# Redesigning a minibinder for D-ribose pyranase

Our target was D-ribose pyranase from Actinomycetes.

Target sequence: MKKSGILNARLSGALARLGHTDTVVIADCGLPIPHDVEVIDLALVFGVPRFIEVLDAVRDEIVVESVVAAHEAVSTPAGDWLDQRFDDVEHISHAELKERVRDASVVVRSGETTSYANVILQCGVPF

Starting binder: SESQPELAQLPGHLPYMGDQLQEMIEEYGADDPDTRDYRAYYLFFAAHIERRAPEVAAEEAANQ

Backbone model:
């Protein structure tokens, strides 16, 4: 049994399979997710878990090379949460972000009810 | 305090989901199975907001 870090076995396994340039999406509870993308649905009830709890657990497990979010998030607290954690957040439209979700290796769904709380993390190398 | 940061964000999430439902209706049609599932989820969230409305009213009344 693991001593610390992510306890969810499916999430831990999905992160362990990620290679350089693979992407992970962390999503709010309202984001529509295509049927053919692997989803780890952590949503328990509305608001639980929070986006930042999931984001912090995941980013502690992987090397992040780039960060993409919707420019619509800038007008919500989600924009601030991302800026507090990353220096160079790239912004695209929410519509374009939804298109790129199709290419994600895994989507981790939270119970977050802050609008536009979605981020694409691209994996870097640990050296 | 029973107030939580997520209580302030709840109402705004409904139009966010509403916009997505409208996009699905326009792209796939209202009778598409995925559109119908999302509409049910949207209505489930709307009911959740309605159930939380007394918390906001009670907070405002207590402030008098």
């Amino acid at each position: 049994m693991k001593k610390s870090g992510i306890l969810n076995a499916r999430l831990s396994g999905a992160l362990a399979r990620l290679g350089h340039t693979d992407t992970v999406v962390i999503a709010d509870c309202g984001l529509p997710i295509p049927h053919d993308v692997e989803v780890i649905d952590l949503a328990l009830v509305f608001g639980v878990p929070r986006f930042i709890e999931v984001l912090d657990a995941v980013r502690d497990e992987i090397v992040v090379e780039s960060v993409v979010a919707a420019h619509e998030a800038v007008s919500t607290p989600a924009g601030d949460w991302l800026d507090q954690r990353f220096d160079d957040v790239e912004h695209i439209s929410h519509a374009e972000l939804k298109e790129r979700v199709r290419d994600a290796s895994v989507v981790v769904r939270s119970g977050e009810t802050t609008s536009y709380a979605n981020v694409i993390l691209q994996c870097g190398v640990p050296f | 305090s029973e107030s939580q940061p997520e209580l302030a964000q709840l109402p705004g999430h409904l139009p966010y989901m509403g916009d997505q439902l409208q996009e699905m209706i326009e792209e796939y049609g209202a009778d598409d199975p995925d559109t119908r599932d999302y509409r049910a989820y949207y209505l489930f969230f709307a009911a959740h907001i309605e159930r939380r409305a007394p918390e906001v009213a009670a907070e405002e009344a207590a402030n008098q």

None of these binders was made or tested, so every structure and outcome here is a prediction.

## Design 1: E6L/Y16R/M17G

The E6L/Y16R/M17G variant's predicted binding fell far below that of the baseline, our best design so far, which here remained the starting binder. No reliable pose emerged. In the baseline's first helix, Y16 hydrogen-bonded to target D28 and N118 and lay against G30, H94, S115 and Y116. Arginine may have fitted that site poorly, while glycine removed the side chain touching target G30 and probably destabilized the helix.

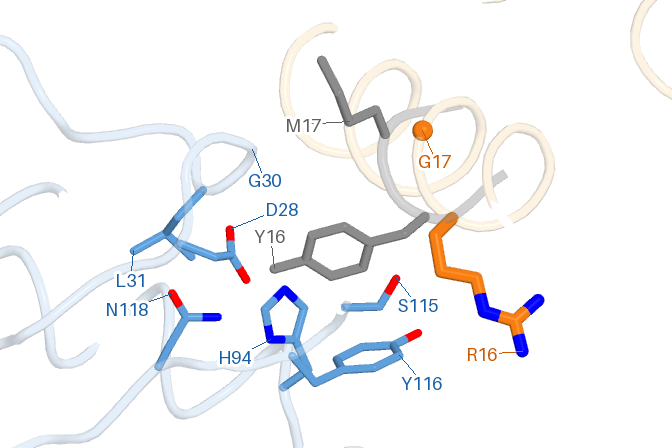
Y16R/M17G laid onto the earlier pose near target D28, G30 and N118, with old side chains gray, new ones orange and target residues blue. Each close-up shows one of several predicted models, with close polar atoms joined by dashes; the text goes by what most predictions agree on, which may be fewer bonds.

## Design 2: E6Q/Y16F/E23D/F45R

With E6Q/Y16F/E23D/F45R, the modelled grip loosened drastically, and the baseline stood. The binder could not be placed with confidence, so we can only infer why. Phenylalanine lacks the hydroxyl of Y16, aspartate shortens the side chain that reached target K98, and arginine puts a charge where the second helix met target F46.

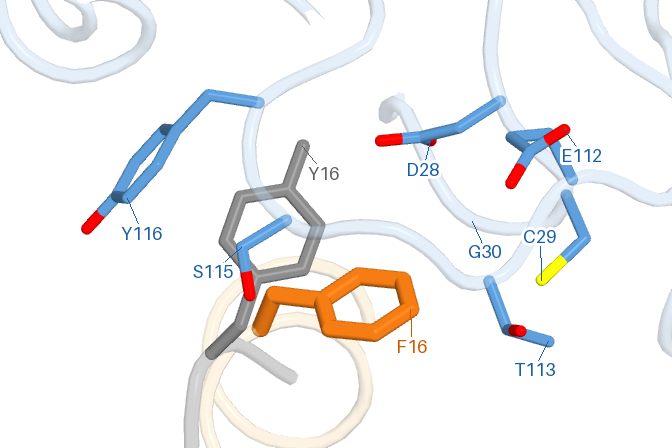
Y16F near target D28, G30, S115 and Y116.

## Design 3: H13G/Y16L/D34E/F44Y

The effect of H13G/Y16L/D34E/F44Y was much weaker predicted binding, again without a trustworthy pose, and we kept the baseline. Binder H13 had rested on target D28 and hydrogen-bonded to the backbone of T113. Removing its ring along with that of Y16, one helical turn away, plausibly hollowed out the interface.

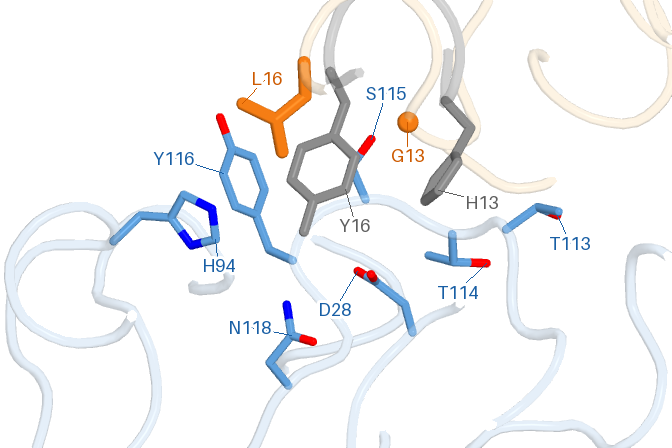
Y16L/H13G near target D28, T113, Y116 and N118.

## Design 4: P5E/Y16L/D34Y/F45L

For P5E/Y16L/D34Y/F45L, predicted binding deteriorated sharply and the docking was uncertain, leaving the baseline in place. Leucine can supply neither tyrosine's flat ring nor its hydrogen bonds. Notice that every design so far had replaced binder Y16, which made it a suspect, although other replacements always came with it.

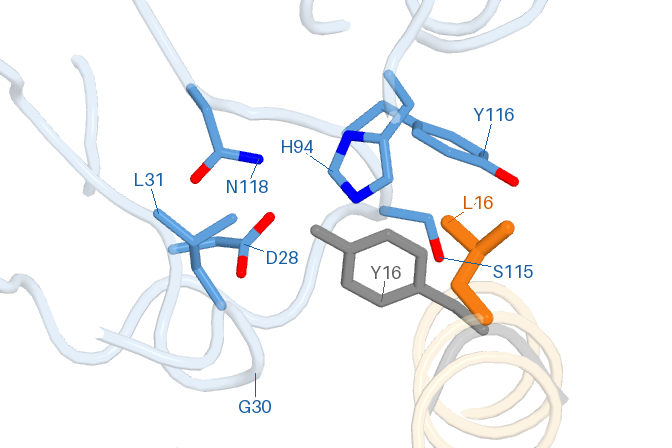
Y16L laid onto the earlier pose near target D28, H94, Y116 and N118.

## Design 5: Q20N/D34E/I49V

Swapping in Q20N/D34E/I49V gave a much stronger predicted binder, and all three replacements entered the baseline. Binder Q20 had simply leaned on target P32. The shorter asparagine kept that contact and added hydrogen bonds to target H94, K98 and the backbone of G30, while binder M24 also settled onto P32.

On the second helix, E34 hydrogen-bonded to the backbone of target H35, a residue D34 had already engaged, and position 49 stayed out of contact. A better-placed amide at position 20 was the most plausible explanation, though no variant isolated it.

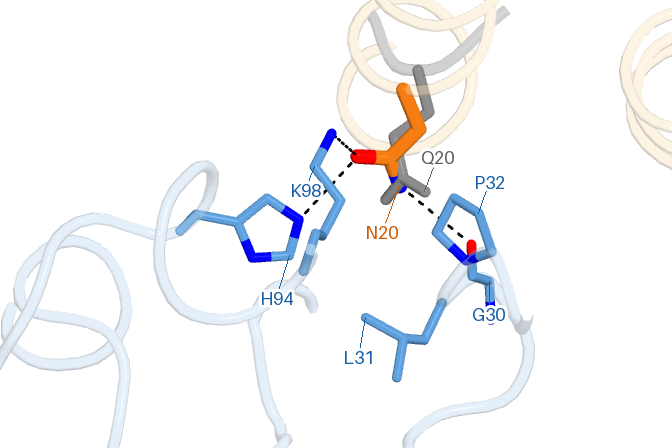
Q20N among target G30, P32, H94 and K98.

## Design 6: L10E/E23I/F44Y/H48R

L10E/E23I/F44Y/H48R was strongly unfavorable for predicted binding and was dropped. Isoleucine traded the salt bridge between binder E23 and target K98 for a nonpolar contact with A95, and binder Q9 let go of target P77 and T114. The other new side chains kept their partners, E10 on target T113 and Y44 and R48 on F46, but placing charges against those uncharged surfaces may have been costly.

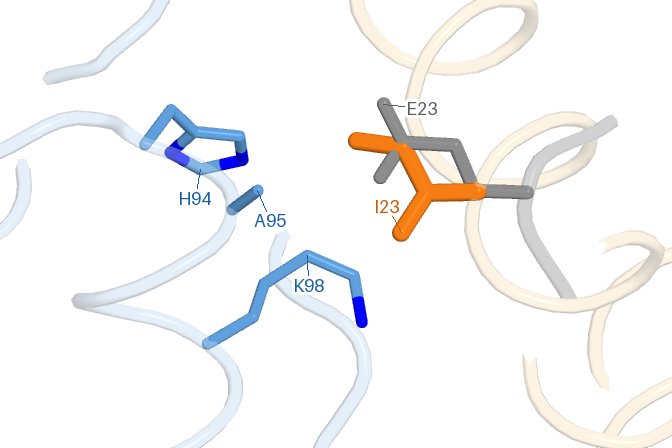
E23I beside target H94, A95 and K98.

## Design 7: Q9T/E23Q/E27K/H48I

The Q9T/E23Q/E27K/H48I variant underperformed the baseline in the prediction and was set aside. Some changes looked attractive: binder T9 hydrogen-bonded to target T113, and K27 turned a like-charge encounter with target E99 into a salt bridge. But Q23 offered target K98 only a neutral hydrogen bond, and although I48 still touched target F46, binder Y41 no longer did. Those losses may have outweighed the gains.

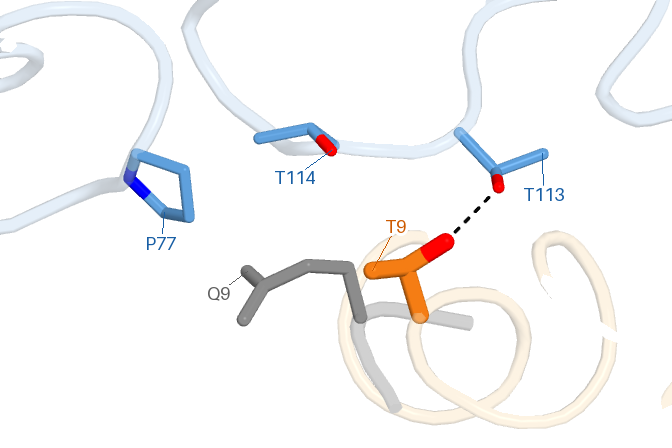
Q9T near target P77, T113 and T114.

## Design 8: P5R/P11Q/P15K/E50A

P5R/P11Q/P15K/E50A tightened the modelled grip, and all four replacements joined the baseline. Yet none of the new side chains touched the target steadily. Binder Q9 left target P77 and formed hydrogen bonds to T113 and T114, while binder H13 lost one to S115. Proline cannot donate a helical backbone hydrogen bond, so removing prolines may have let the first helix sit better, an idea the contacts alone could not establish.

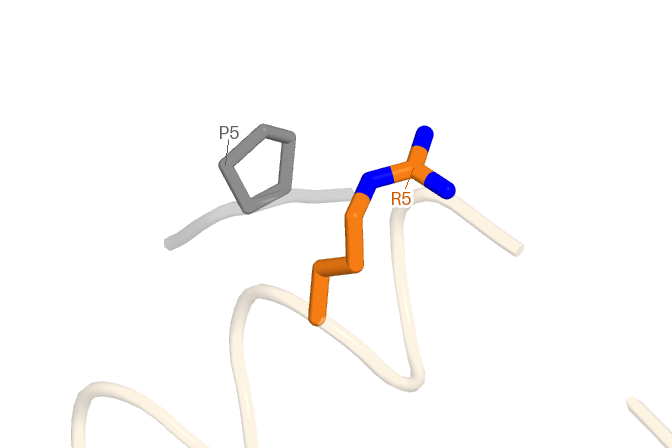
P5R, with the old binder laid onto the new pose and no target residue near enough to draw.

## Design 9: Q11F/D37E/A40E/A61L

Q11F/D37E/A40E/A61L was expected to make binding neither stronger nor weaker, so the baseline stayed. Binder positions 11, 40 and 61 had no lasting target contact before or after. E37 gave up the packing of D37 against target H35 but preserved the hydrogen bond, suggesting that either acid could serve there.

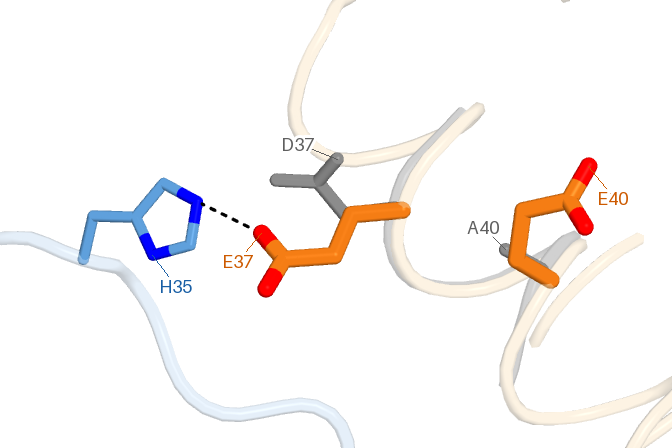
D37E/A40E near target H35.

## Design 10: H13F/G18L/Y41F

With H13F/G18L/Y41F, predicted binding held steady, and the baseline was retained. Binder F13 lost histidine's hydrogen bonds to the backbone of target G30 and T113, but spread its packing to T114 and S115. Binder F41 likewise lost hydrogen bonds to target C29 and R109 while staying against C29 and F46, and L18 made no steady contact. At 13 and 41, ring packing may have mattered more than the polar groups.

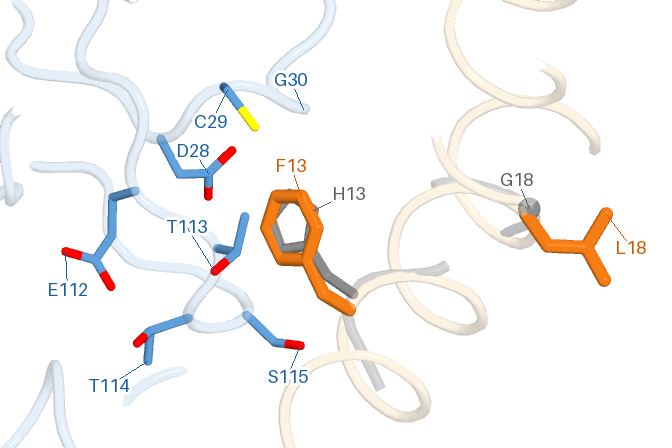
H13F/G18L near target D28, C29, G30 and T113 to S115.

## Design 11: G12R/M17F/D19Y/F45I

Introducing G12R/M17F/D19Y/F45I left a far weaker predicted binder, which we discarded. The backbone of binder G12 had hydrogen-bonded to target S115, whereas arginine only grazed it, perhaps because a side chain prevented so close an approach. Binder F17 gained contact with target C29, Y19 lay against Y116, and I45 stayed on F46. Meanwhile binder H13 lost its packing on target G30, and Y41 its packing on C29, so added bulk may have displaced useful contacts.

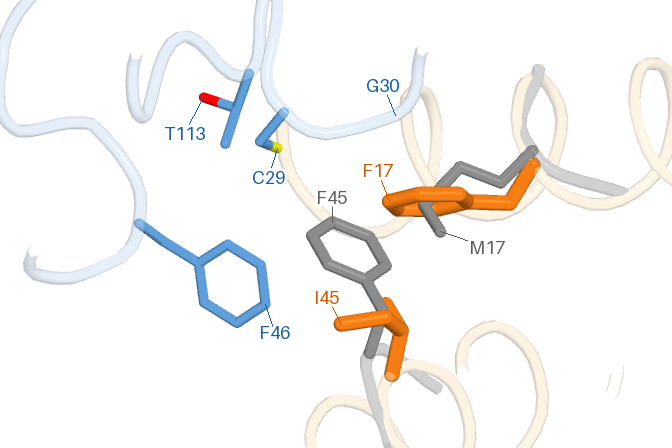
M17F/F45I near target C29, G30, F46 and T113.

## Design 12: Y16V/M24W/E34T/Y41T

Y16V/M24W/E34T/Y41T was highly unfavorable for computed binding, and the baseline remained. Here we could see what replacing binder Y16 removed: valine touched only target Y116, with no hydrogen bonds to D28 or N118. Binder T41 scarcely reached target C29 and R109, and T34 lost the hydrogen bond to H35. Although W24 spread across target P32, I33 and P34, that apparently could not compensate.

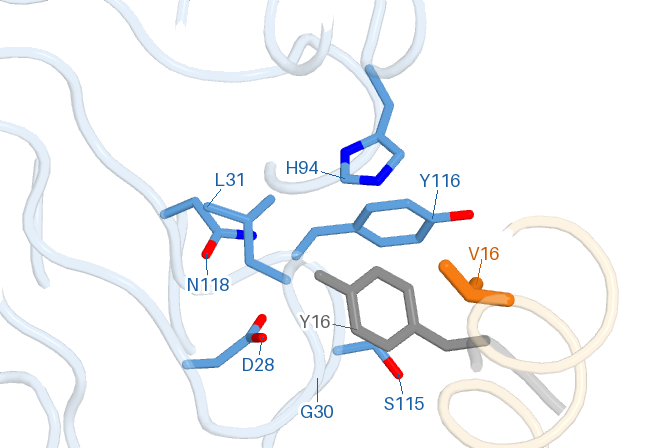
Y16V near target D28, H94, Y116 and N118.

## Design 13: G12S/Y28W/E34L/Y38D

The G12S/Y28W/E34L/Y38D variant bound far less well in the model and was not kept. Even a small serine at binder position 12 lost the backbone hydrogen bond to target S115. Binder D38 lost tyrosine's hydrogen bond to the backbone of target G30 and hardly reached P32. L34 still covered target P34 and H35 but had no polar group to offer, while W28 stayed peripheral. Several anchors had gone together, so none could take the blame alone.

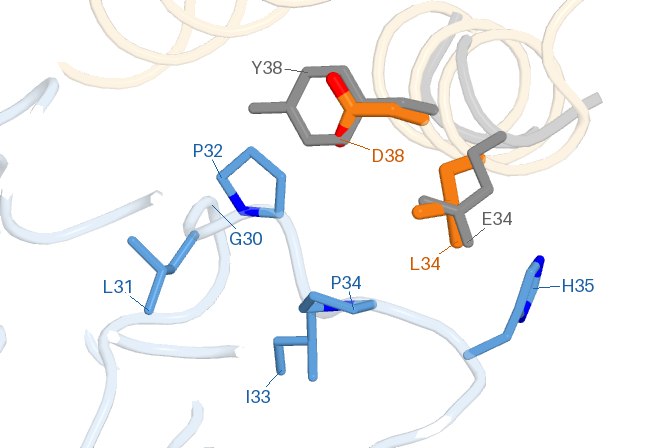
E34L/Y38D along the target loop from G30 to H35.

## Design 14: Y16F/D19P/D37T/F44L

Y16F/D19P/D37T/F44L greatly loosened the predicted grip and shifted the pose, so the baseline held. Binder F16 merely brushed target Y116, T37 lost target H35, and Q9 lost its hydrogen bonds to target T113 and T114, although L44 remained on F46. The missing hydroxyl may have released position 16, but the proline at 19 could also have distorted the helix.

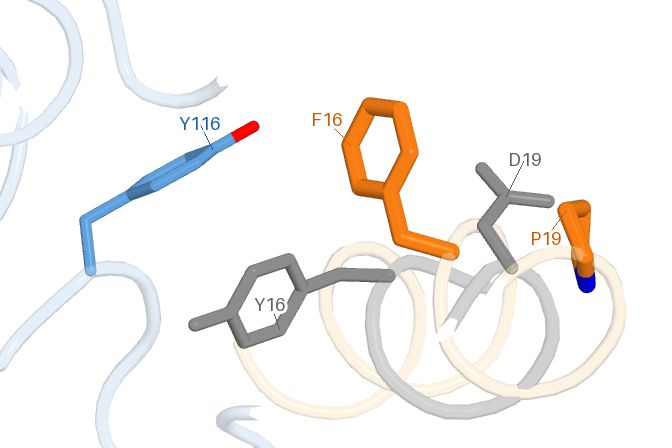
Y16F/D19P near target Y116, with the old binder laid onto the new pose.

## Design 15: N20S/E27K/D37N/Y38V

N20S/E27K/D37N/Y38V was predicted to weaken binding greatly, and we stayed with the baseline. Serine seemed too short to keep the hydrogen bonds from binder N20 to target G30, H94 and K98. Binder V38 still touched target P32 but lost the bond to G30, and N37 disengaged from H35. As in design 7, a salt bridge from binder K27 to target E99 did not rescue the combination.

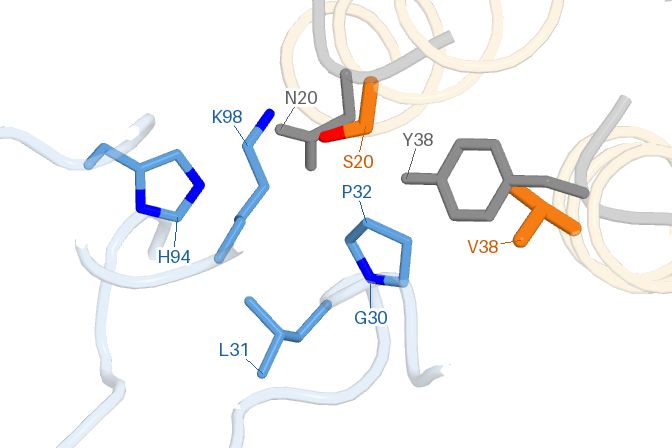
N20S/Y38V near target G30, P32, H94 and K98.

## Design 16: E27Y/E34Y/F45I

With E27Y/E34Y/F45I, modelled binding deteriorated, and the baseline was unchanged. Y27 removed the like charge near target E99 but found no partner. Binder Y34 lay along target P32, I33 and P34, giving up the hydrogen bond to H35. I45 still touched target F46, yet binder Y41 lost its packing on C29 and F46. A similar slip accompanied F45I in design 11, hinting that phenylalanine supported its neighbor.

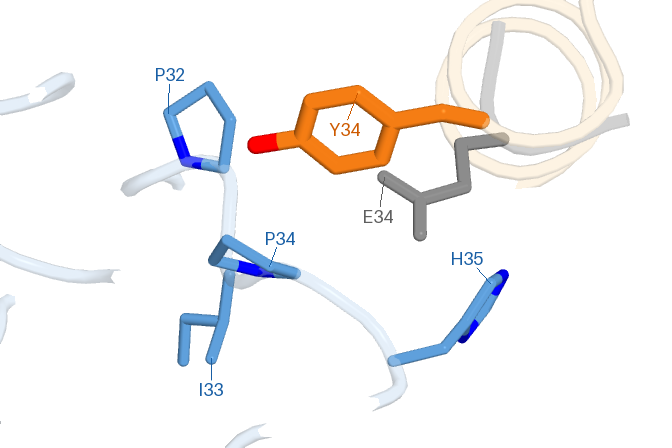
E34Y beside target P32, I33, P34 and H35.

## The final binder and what the target favors

The best was design 8, carrying P5R/P11Q/P15K/Q20N/D34E/I49V/E50A. It had a confidently modelled interface and was predicted to bind far better than the starting binder.

Final binder: SESQRELAQLQGHLKYMGDNLQEMIEEYGADDPETRDYRAYYLFFAAHVARRAPEVAAEEAANQ

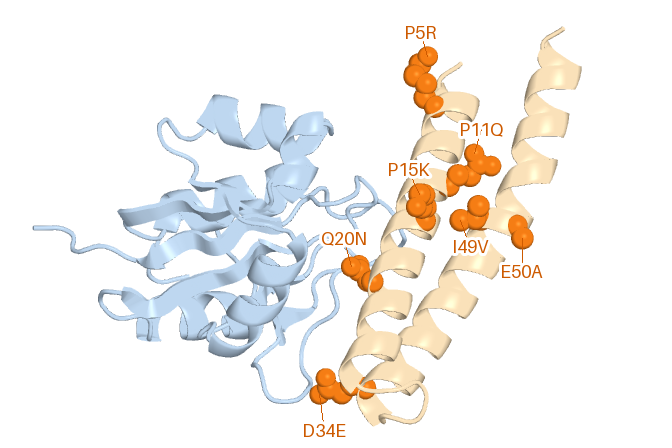
The final complex, with the target pale blue, the binder pale orange and side chains that differ from the start as orange spheres.

So what did this target want? Since replacements always came in groups, each lesson is an inference. On the binder's first helix, the predictions favored tyrosine at 16, hydrogen-bonding to target D28 and N118; every design that replaced it fared far worse. They also favored asparagine at 20 to link target G30, H94 and K98, glycine at 12 to approach S115, and glutamate at 23 to pair with K98. Position 13 accepted histidine or phenylalanine, while Q9 and L10 held the target's T113 region.

On the second helix, the predictions favored glutamate at 34 and an acid at 37 for target H35, tyrosine at 38 for the G30 backbone, and tyrosine or phenylalanine at 41 against C29. The rings of binder F44, F45 and H48 covered target F46.

The predictions argued against prolines in the first helix, any side chain at 12, small residues in place of the rings at 13, 16, 38 and 41, and new charges against target F46. Above all, they favored preserving the hydrogen bonds and close packing around the target loops at D28 to H35 and T113 to Y116 over adding bulk or salt bridges at the edges.